Side-chain replacements in a nanobody designed against a fructose-amino acid ABC transporter

The target is the ATP-binding subunit of a bacterial fructose-amino acid ABC transporter.

Target sequence: MMDITHTIDLKNISKEYGGIKVLDNINLYIRKNEFLTLLGPSGCGKTTTLRIIGGFEQPTEGKVIFEGKDITTLPPYERQINTVFQKYALFPHMNVFDNIAFGLKIKKIAKDEIRGRVKEMLRLVNLKGFENRSIDSLSGGQQQRVAIARALVNEPKVLLLDEPLGALDLKLRKDMQTELKNMQKRIGITFIYVTHDQEEALTMSDTIVVMDKGIIQQIGTPVDIYN

Starting nanobody sequence: EVQLLESGGGLVQPGGSLRLSCAASGFISLYLMMSWVRQAPGKGPEWVSGINGNTGTTYYARSVKGRFTISRDNSKNTLYLQMNSLRAEDTAVYYCARMEGGPDESGFDDSILYRGQGTLVTVSS

Here is the predicted structure of the unmutated complex.
């Protein structure tokens, strides 16, 4: 029986910087409502792959297909895909509400709608009531939850997470892994997670894509990869 | 804030059908579940059905499964409940509601965050 419910298809994706190939003919499909992890060492191409999906980088060759439509040339703000980056989460001079609402205000969404959206996203990330907190008053885990809420507030169909837990200590990282896994199941959208940490991949993922030197080495479930 | 307005209730004979509508104004997240809850005279509220607006996954209480169908038109921000093969015990005020914590795939949650004023369904010969 054919599975036709792909959210993302990468077709013959290659990427070069200054004549050096960092991705070499990547072919990968990603299902709807899937937690997929790109796992590999530094320099393997995982972050470049994620940025091509998000529209922050253009592939040298190949196509990015989203729900059957070629989106290769669309800029990030025209894609139904949002990204959480480890090191640019939040505007430190804005409170929690203003951080999450930022993009909605630029789009001139009505105030009452913005309040409703922010309230629902804060419930989603277990920060109910945090609207007026300053960023400085939050733990690193709480700051990451605000960044996730901001990325989700316009309800993308895909969430890209680029080593989002790397700045957190080990205990907080493990707590956030559980939260991310549960959140993906509850929301029902595709998460594409980039990490070099094998435990993160084995714990959270439906599918793990092992990358090295710009190519896909293996694709499988956590059980497939462990063995 | 979110305002919910139910309609489509009325008097119907046993075995009949009704279609309830819930028009929403304000933001209702597609990620989280919306539900129909009913309250019969002299009884507490009973969860009837739920739908996740993003995945389209539907959930039903055992008492209505096979007879009722929930649906949502995201473009119109409207929730529907098609009620077939109605019975006297289906007599109740029906509310559309947003449940706290976003009910899981089992569809059970005790807490109502917000609801409309309701629409009365009476099943009587």

All structures and effects on binding described here come from computation, not experiment.

The first candidate, p.Asn52His + p.Glu100Leu + p.Gly107Asp (numbered sequentially along the nanobody), has stronger predicted binding and becomes the template. The starting design has no reliably modelled binding mode. Now His52 in CDR2 hydrogen-bonds to the backbone of target Arg186, and Leu100 in CDR3 rests against target Arg123 and Leu124, while Asp107 makes no lasting contact. Leucine plausibly suits this partly nonpolar helical surface, although the three effects are not separated.

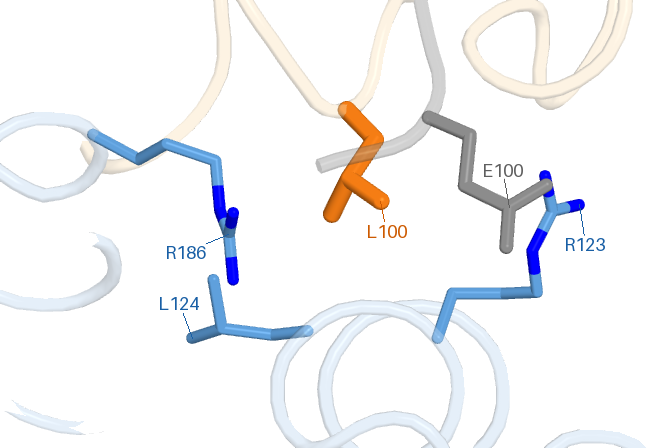
p.Glu100Leu near target Arg123, Leu124 and Arg186, with the old binder overlaid on the new pose (old side chain gray, new orange, target residues blue). Dashes in these pictures mark polar contacts in a single prediction; the discussion ignores those that don't recur across predictions.

With p.Ser29His + p.Leu30Ile, predicted binding is greatly reduced. In the template, Ser29 and the backbone of Leu30 in CDR1 both hydrogen-bond to target Glu155, whereas the candidate cannot be placed with confidence. A bulky ring or a β-branched side chain may distort this part of the loop. The template is retained.

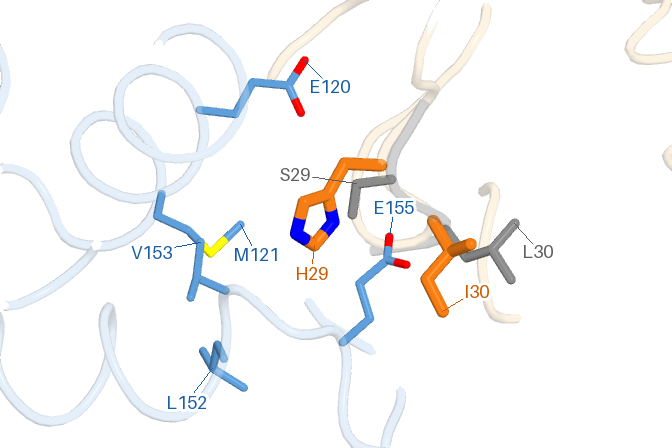
p.Ser29His + p.Leu30Ile near target Glu120, Met121 and Glu155.

The double reversion p.His52Asn + p.Leu100Glu is predicted to be deleterious and is discarded. The contacts with target Arg186, Arg123 and Leu124 give way to an uncertain binding mode. Asp107 alone is therefore insufficient, and His52, Leu100 or both appear to account for the earlier gain.

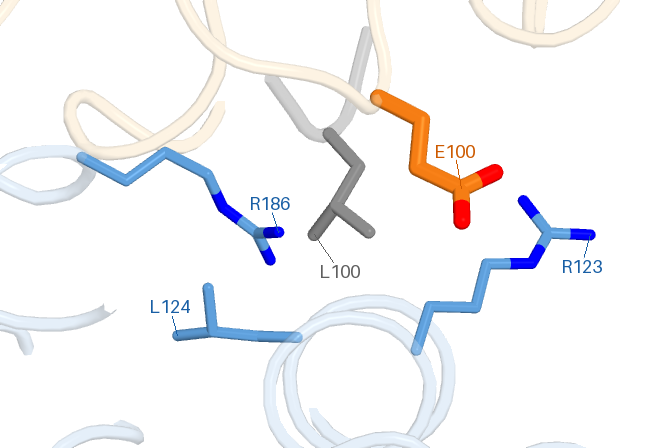
p.Leu100Glu near target Arg123, Leu124 and Arg186.

The replacement p.Phe27Arg leaves predicted binding essentially unchanged. Phe27 lies against target Glu113 and Arg117. Arginine keeps the Arg117 contact and forms a salt bridge with target Glu155, but it also brings two positive charges together, and binder Leu113 loses contact with target Glu120. These effects may cancel, and the template keeps phenylalanine.

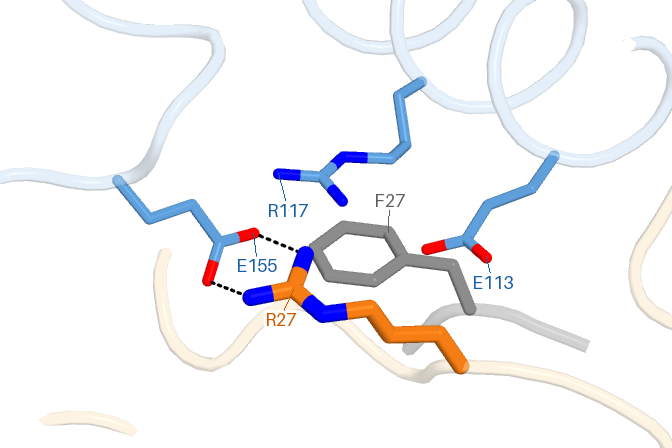
p.Phe27Arg near target Glu113, Arg117 and Glu155.

The candidate p.Met34Asp + p.Ser111Glu is more likely to bind, by the model, and becomes the template. Met34 has no stable target contact, Ser111 only grazes target Arg123, and neither new residue engages the target. Elsewhere, binder Tyr31 trades contacts with target Pro156 and Ile189 for packing against Leu124 and a hydrogen bond to the Leu152 backbone. Binder Asn54 settles against target Gly188, and binder Arg98 loses its salt bridge to target Glu120. These mixed changes do not clearly explain the gain.

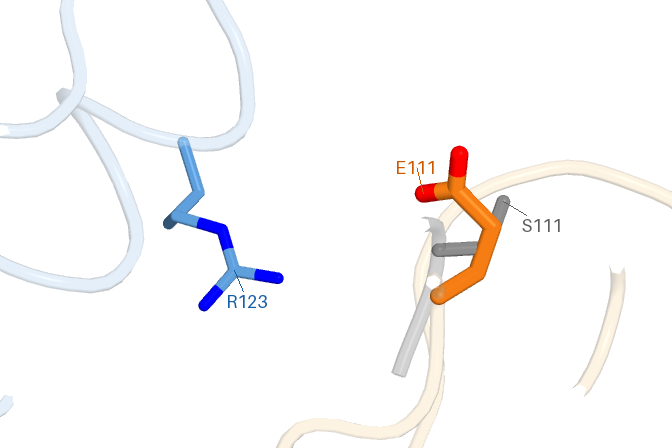
p.Ser111Glu near target Arg123.

Predicted binding is much weaker with p.Phe27Ala, which is rejected. The phenyl ring covers target Glu113, Arg117 and Glu155, and without it no dependable complex emerges. Since arginine is tolerated here, the position seems to need a side chain large enough to lie along these long target residues, though not necessarily an aromatic one.

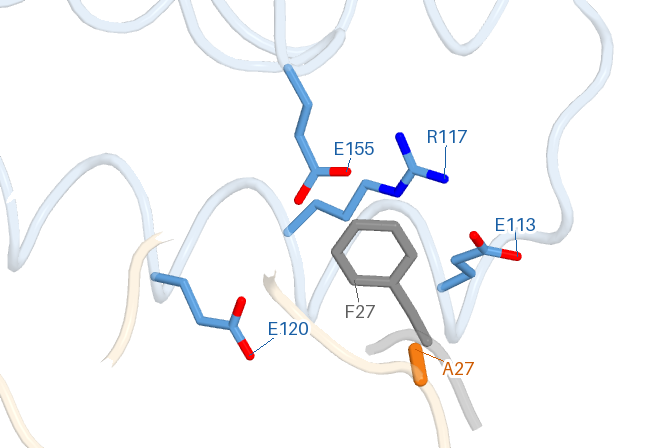
p.Phe27Ala near target Glu113, Arg117, Glu120 and Glu155.

The replacement p.Ile28Thr is predicted to be beneficial and joins the template. Ile28 only brushes target Glu155, whereas Thr28 hydrogen-bonds through its backbone to target Arg117. Binder Phe27 leaves target Glu155 and extends over Gly116 and Glu120, and binder Tyr31 regains its bond to the target Pro156 backbone. Binder Ser29 and Asn54 lose hydrogen bonds to target Glu155 and Ile187, respectively. Because its own bond uses the main chain, threonine probably helps by letting CDR1 settle differently against the helix.

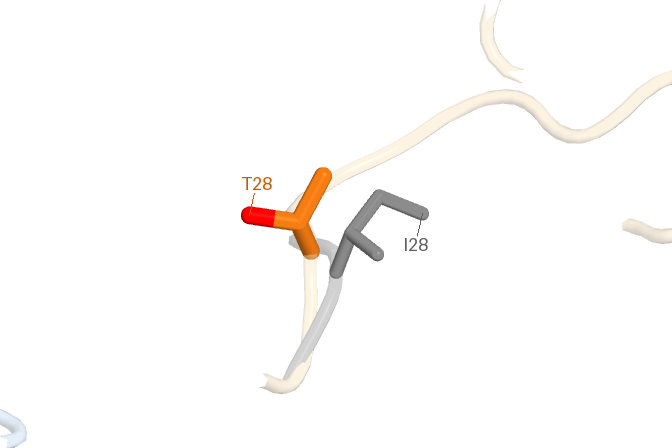
p.Ile28Thr, with no target residue near enough to be drawn.

For p.His52Gln + p.Tyr114Asn, predicted binding is sharply reduced, and the template stands. Gln52 preserves the hydrogen bond to the target Arg186 backbone and adds one to Ile187. Asn114, however, supplies neither the hydrogen bond nor the packing that Tyr114 offers target Glu120. Binder Arg98 regains its salt bridge, but Thr28 and Tyr31 lose their bonds to target Arg117 and Pro156. Loss of the tyrosine is the likelier cause, although it is not tested alone.

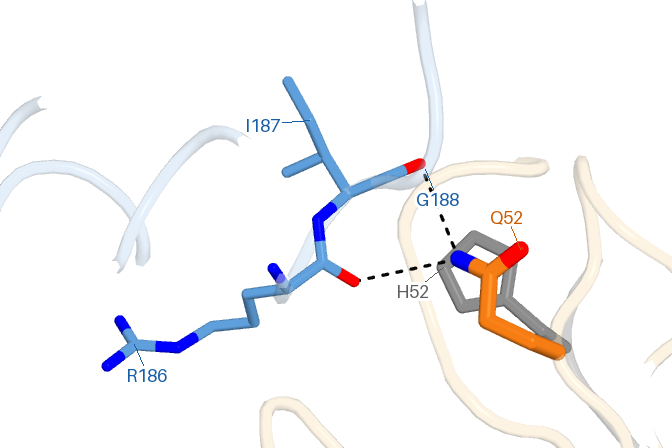
p.His52Gln near target Arg186, Ile187 and Gly188.

The pair p.His52Asn + p.Asp110Ser is predicted to be neutral and is not carried forward. Asparagine bonds to the target Arg186 backbone as histidine does, while Ser110 lacks the bond between the Asp110 backbone and target Arg123. Binder Asn54 moves its hydrogen bond from target Gly188 to Ile187. Position 52 seems to accept either polar residue, which suggests that losing Leu100 is the costlier part of the earlier double reversion.

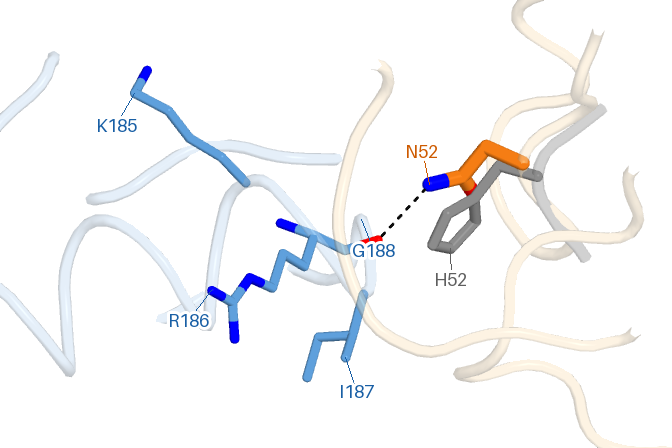
p.His52Asn near target Lys185, Arg186, Ile187 and Gly188.

The candidate p.Phe27Leu + p.Leu30Arg + p.His52Thr is far less likely to bind, by the model, and is dropped. Arg30 keeps the contacts of leucine and adds a salt bridge to target Glu155 and hydrogen bonds to the Glu155 and Pro156 backbones. Yet Leu27 loses all the helix packing of phenylalanine, and Thr52 no longer bonds to target Arg186. Both may be too short, and the added polar contacts apparently cannot compensate.

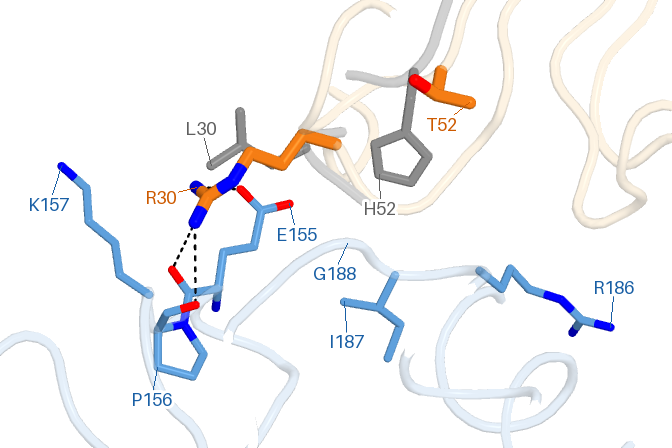
p.Leu30Arg + p.His52Thr near target Glu155, Pro156, Arg186 and Ile187.

Predicted binding is improved by p.Phe108Trp + p.Leu113Ile, and both enter the template. Neither aromatic residue at 108 holds a target contact. Binder Leu113 touches target Glu120 and Arg123, while Ile113 touches only Arg123. A salt bridge appears between binder Glu105 and target Arg186, so the benefit may come from an adjustment of CDR3, for which neither replacement can be credited alone.

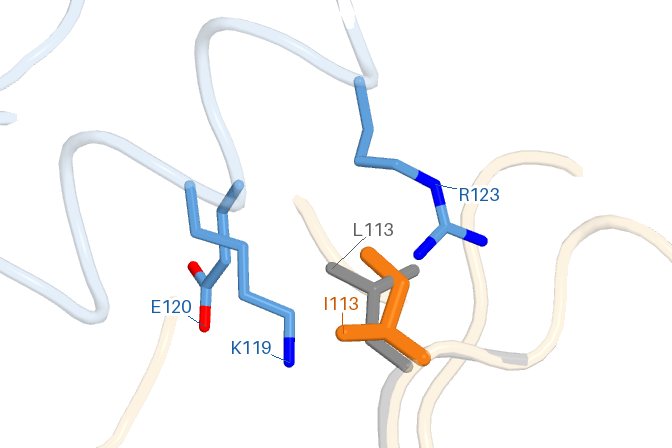
p.Leu113Ile near target Lys119, Glu120 and Arg123.

The combination p.Asn54Val + p.Ile112Thr is predicted to be strongly deleterious and is set aside. Valine has no polar side-chain group, and the Asn54 hydrogen bond to the target Gly188 backbone disappears. Thr112 gives up only a marginal contact with target Arg123. The nanobody shifts, and its Thr28, Tyr31 and Thr55 each lose an interaction. Asn54 may help fix the orientation, though an effect of position 112 is not excluded.

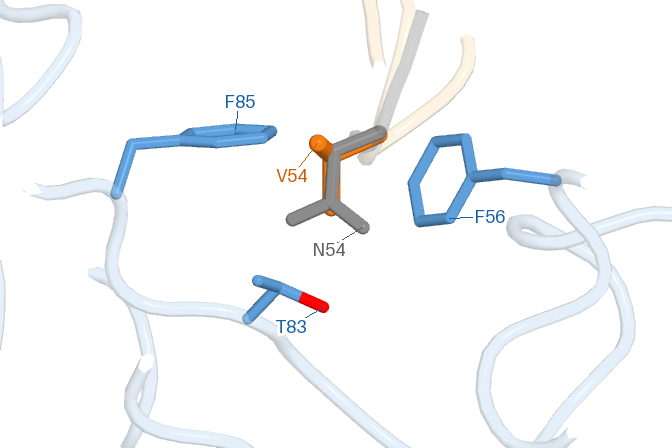
p.Asn54Val with target Phe56, Thr83 and Phe85, the old binder overlaid on the new pose.

With p.Ser29Gly + p.Tyr114Arg, predicted binding is far weaker, so the template is kept. Both original residues hydrogen-bond to target Glu120, and both bonds vanish. Gly29 only skims the surface, and Arg114 sits near the like charge of target Lys119 instead of pairing with the glutamate. The salt bridge of binder Glu105 is also lost. Missing hydrogen bonds, repulsion and a more flexible CDR1 could all contribute.

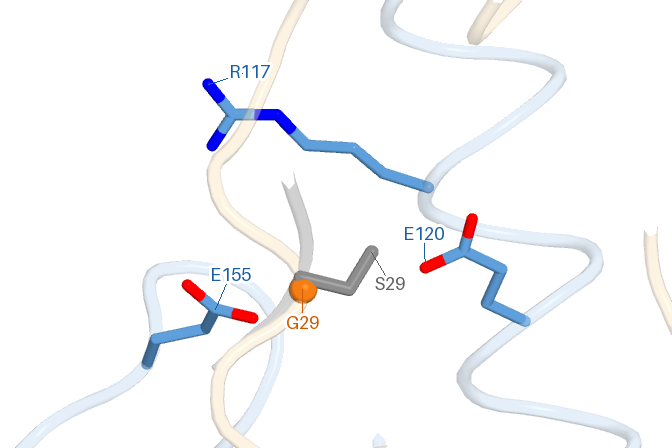
p.Ser29Gly near target Arg117, Glu120 and Glu155.

The candidate p.Met33Glu + p.Ile113Leu shows a large reduction in predicted binding and is rejected. Binder residue 33 has no persistent target contact in either form, and Leu113 recovers its contact with target Glu120. However, binder Glu105 and Glu111 both lose salt bridges to target Arg186, and Tyr31 loses its bond to target Pro156. Since earlier templates accommodate leucine, the new charge at 33 may be disturbing the loops, but the two effects are unresolved.

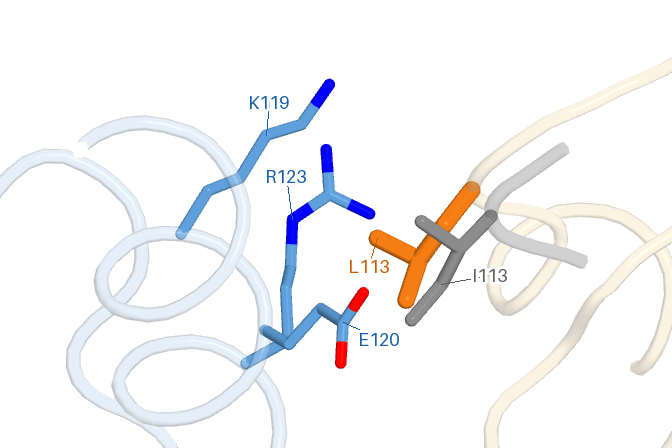
p.Ile113Leu near target Lys119, Glu120 and Arg123.

Predicted binding is weaker with p.Tyr31Phe + p.Thr55Tyr, and neither is adopted. Phe31 keeps the packing of tyrosine and adds target Leu124 and Ile189, but lacks the hydroxyl needed to bond to the Leu152 and Pro156 backbones. Tyr55 keeps the threonine's contact with target Gly188 and also reaches target Lys32 and Asn33. Broader packing seems not to repay the lost hydrogen bonds, although the bulk of Tyr55 may carry its own cost.

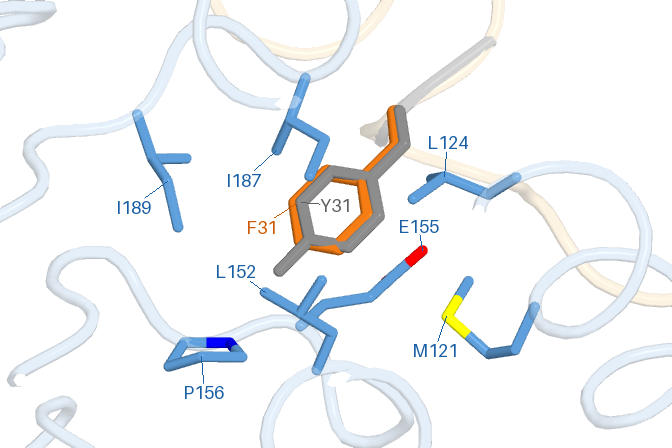
p.Tyr31Phe among target Met121, Leu124, Leu152, Pro156 and Ile187.

The replacement p.Glu111Ile is predicted to be deleterious, and the template keeps glutamate. Glu111 forms a salt bridge with target Arg186, whereas isoleucine finds no stable partner. Binder Tyr31 also loses its bond to target Leu152, and a new salt bridge between binder Asp110 and target Lys128 evidently does not make up the difference. In this template, a negative charge at 111 appears useful.

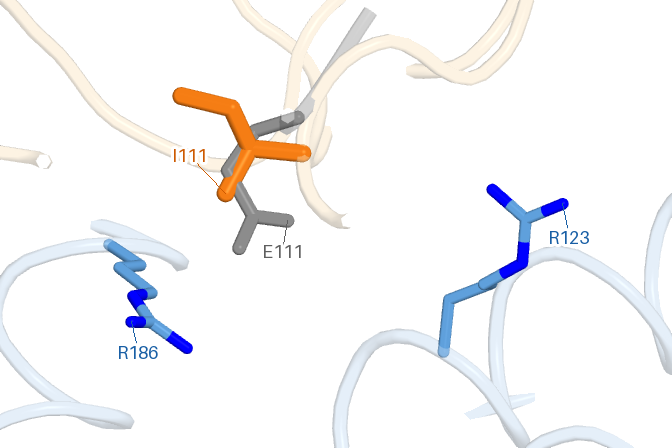
p.Glu111Ile near target Arg123 and Arg186.

The best design overall is the template carrying p.Ile28Thr + p.Met34Asp + p.Asn52His + p.Glu100Leu + p.Gly107Asp + p.Phe108Trp + p.Ser111Glu + p.Leu113Ile. Its predicted binding is much stronger than that of the starting design, and its interface is modelled with moderate confidence.

Final nanobody sequence: EVQLLESGGGLVQPGGSLRLSCAASGFTSLYLMDSWVRQAPGKGPEWVSGIHGNTGTTYYARSVKGRFTISRDNSKNTLYLQMNSLRAEDTAVYYCARMLGGPDESDWDDEIIYRGQGTLVTVSS

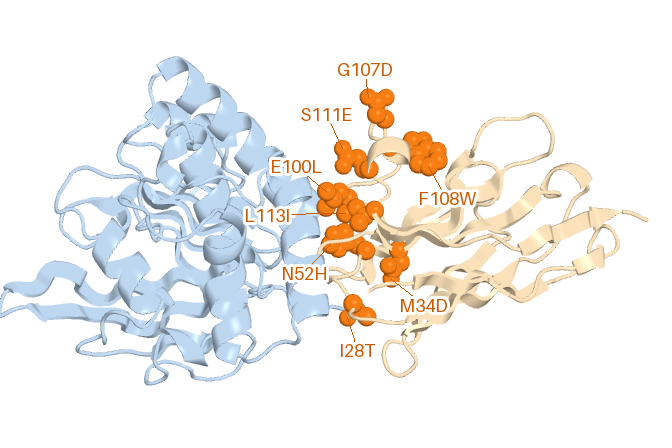
The final complex, with the target pale blue, the binder pale orange and side chains that differ from the start as orange spheres.

Against this target, the predictions favor a CDR1 that combines broad packing with well-placed hydrogen bonds. Position 27 needs a large side chain, such as phenylalanine, along the target helix from Glu113 to Glu120. Threonine is preferred to isoleucine at 28, while Ser29 and the Leu30 backbone bond to target Glu120 and Glu155. Tyrosine suits position 31, with its ring against target Met121, Leu152 and Ile187 and its hydroxyl reaching the target backbone.

In CDR2, the predictions favor polar side chains that reach the target backbone from Arg186 to Gly188: histidine or asparagine at 52 and asparagine at 54. In CDR3, they favor aliphatic residues at 100 and 113 against target Arg123, glutamates at 105 and 111 facing target Arg186, and tyrosine at 114 on target Glu120. They disfavor a small residue at 27 and a nonpolar one at 111. Combined replacements suggest, less directly, avoiding acidic residues at 33 and 100 and the loss of the hydrogen bonds made by 29, 31, 54 and 114.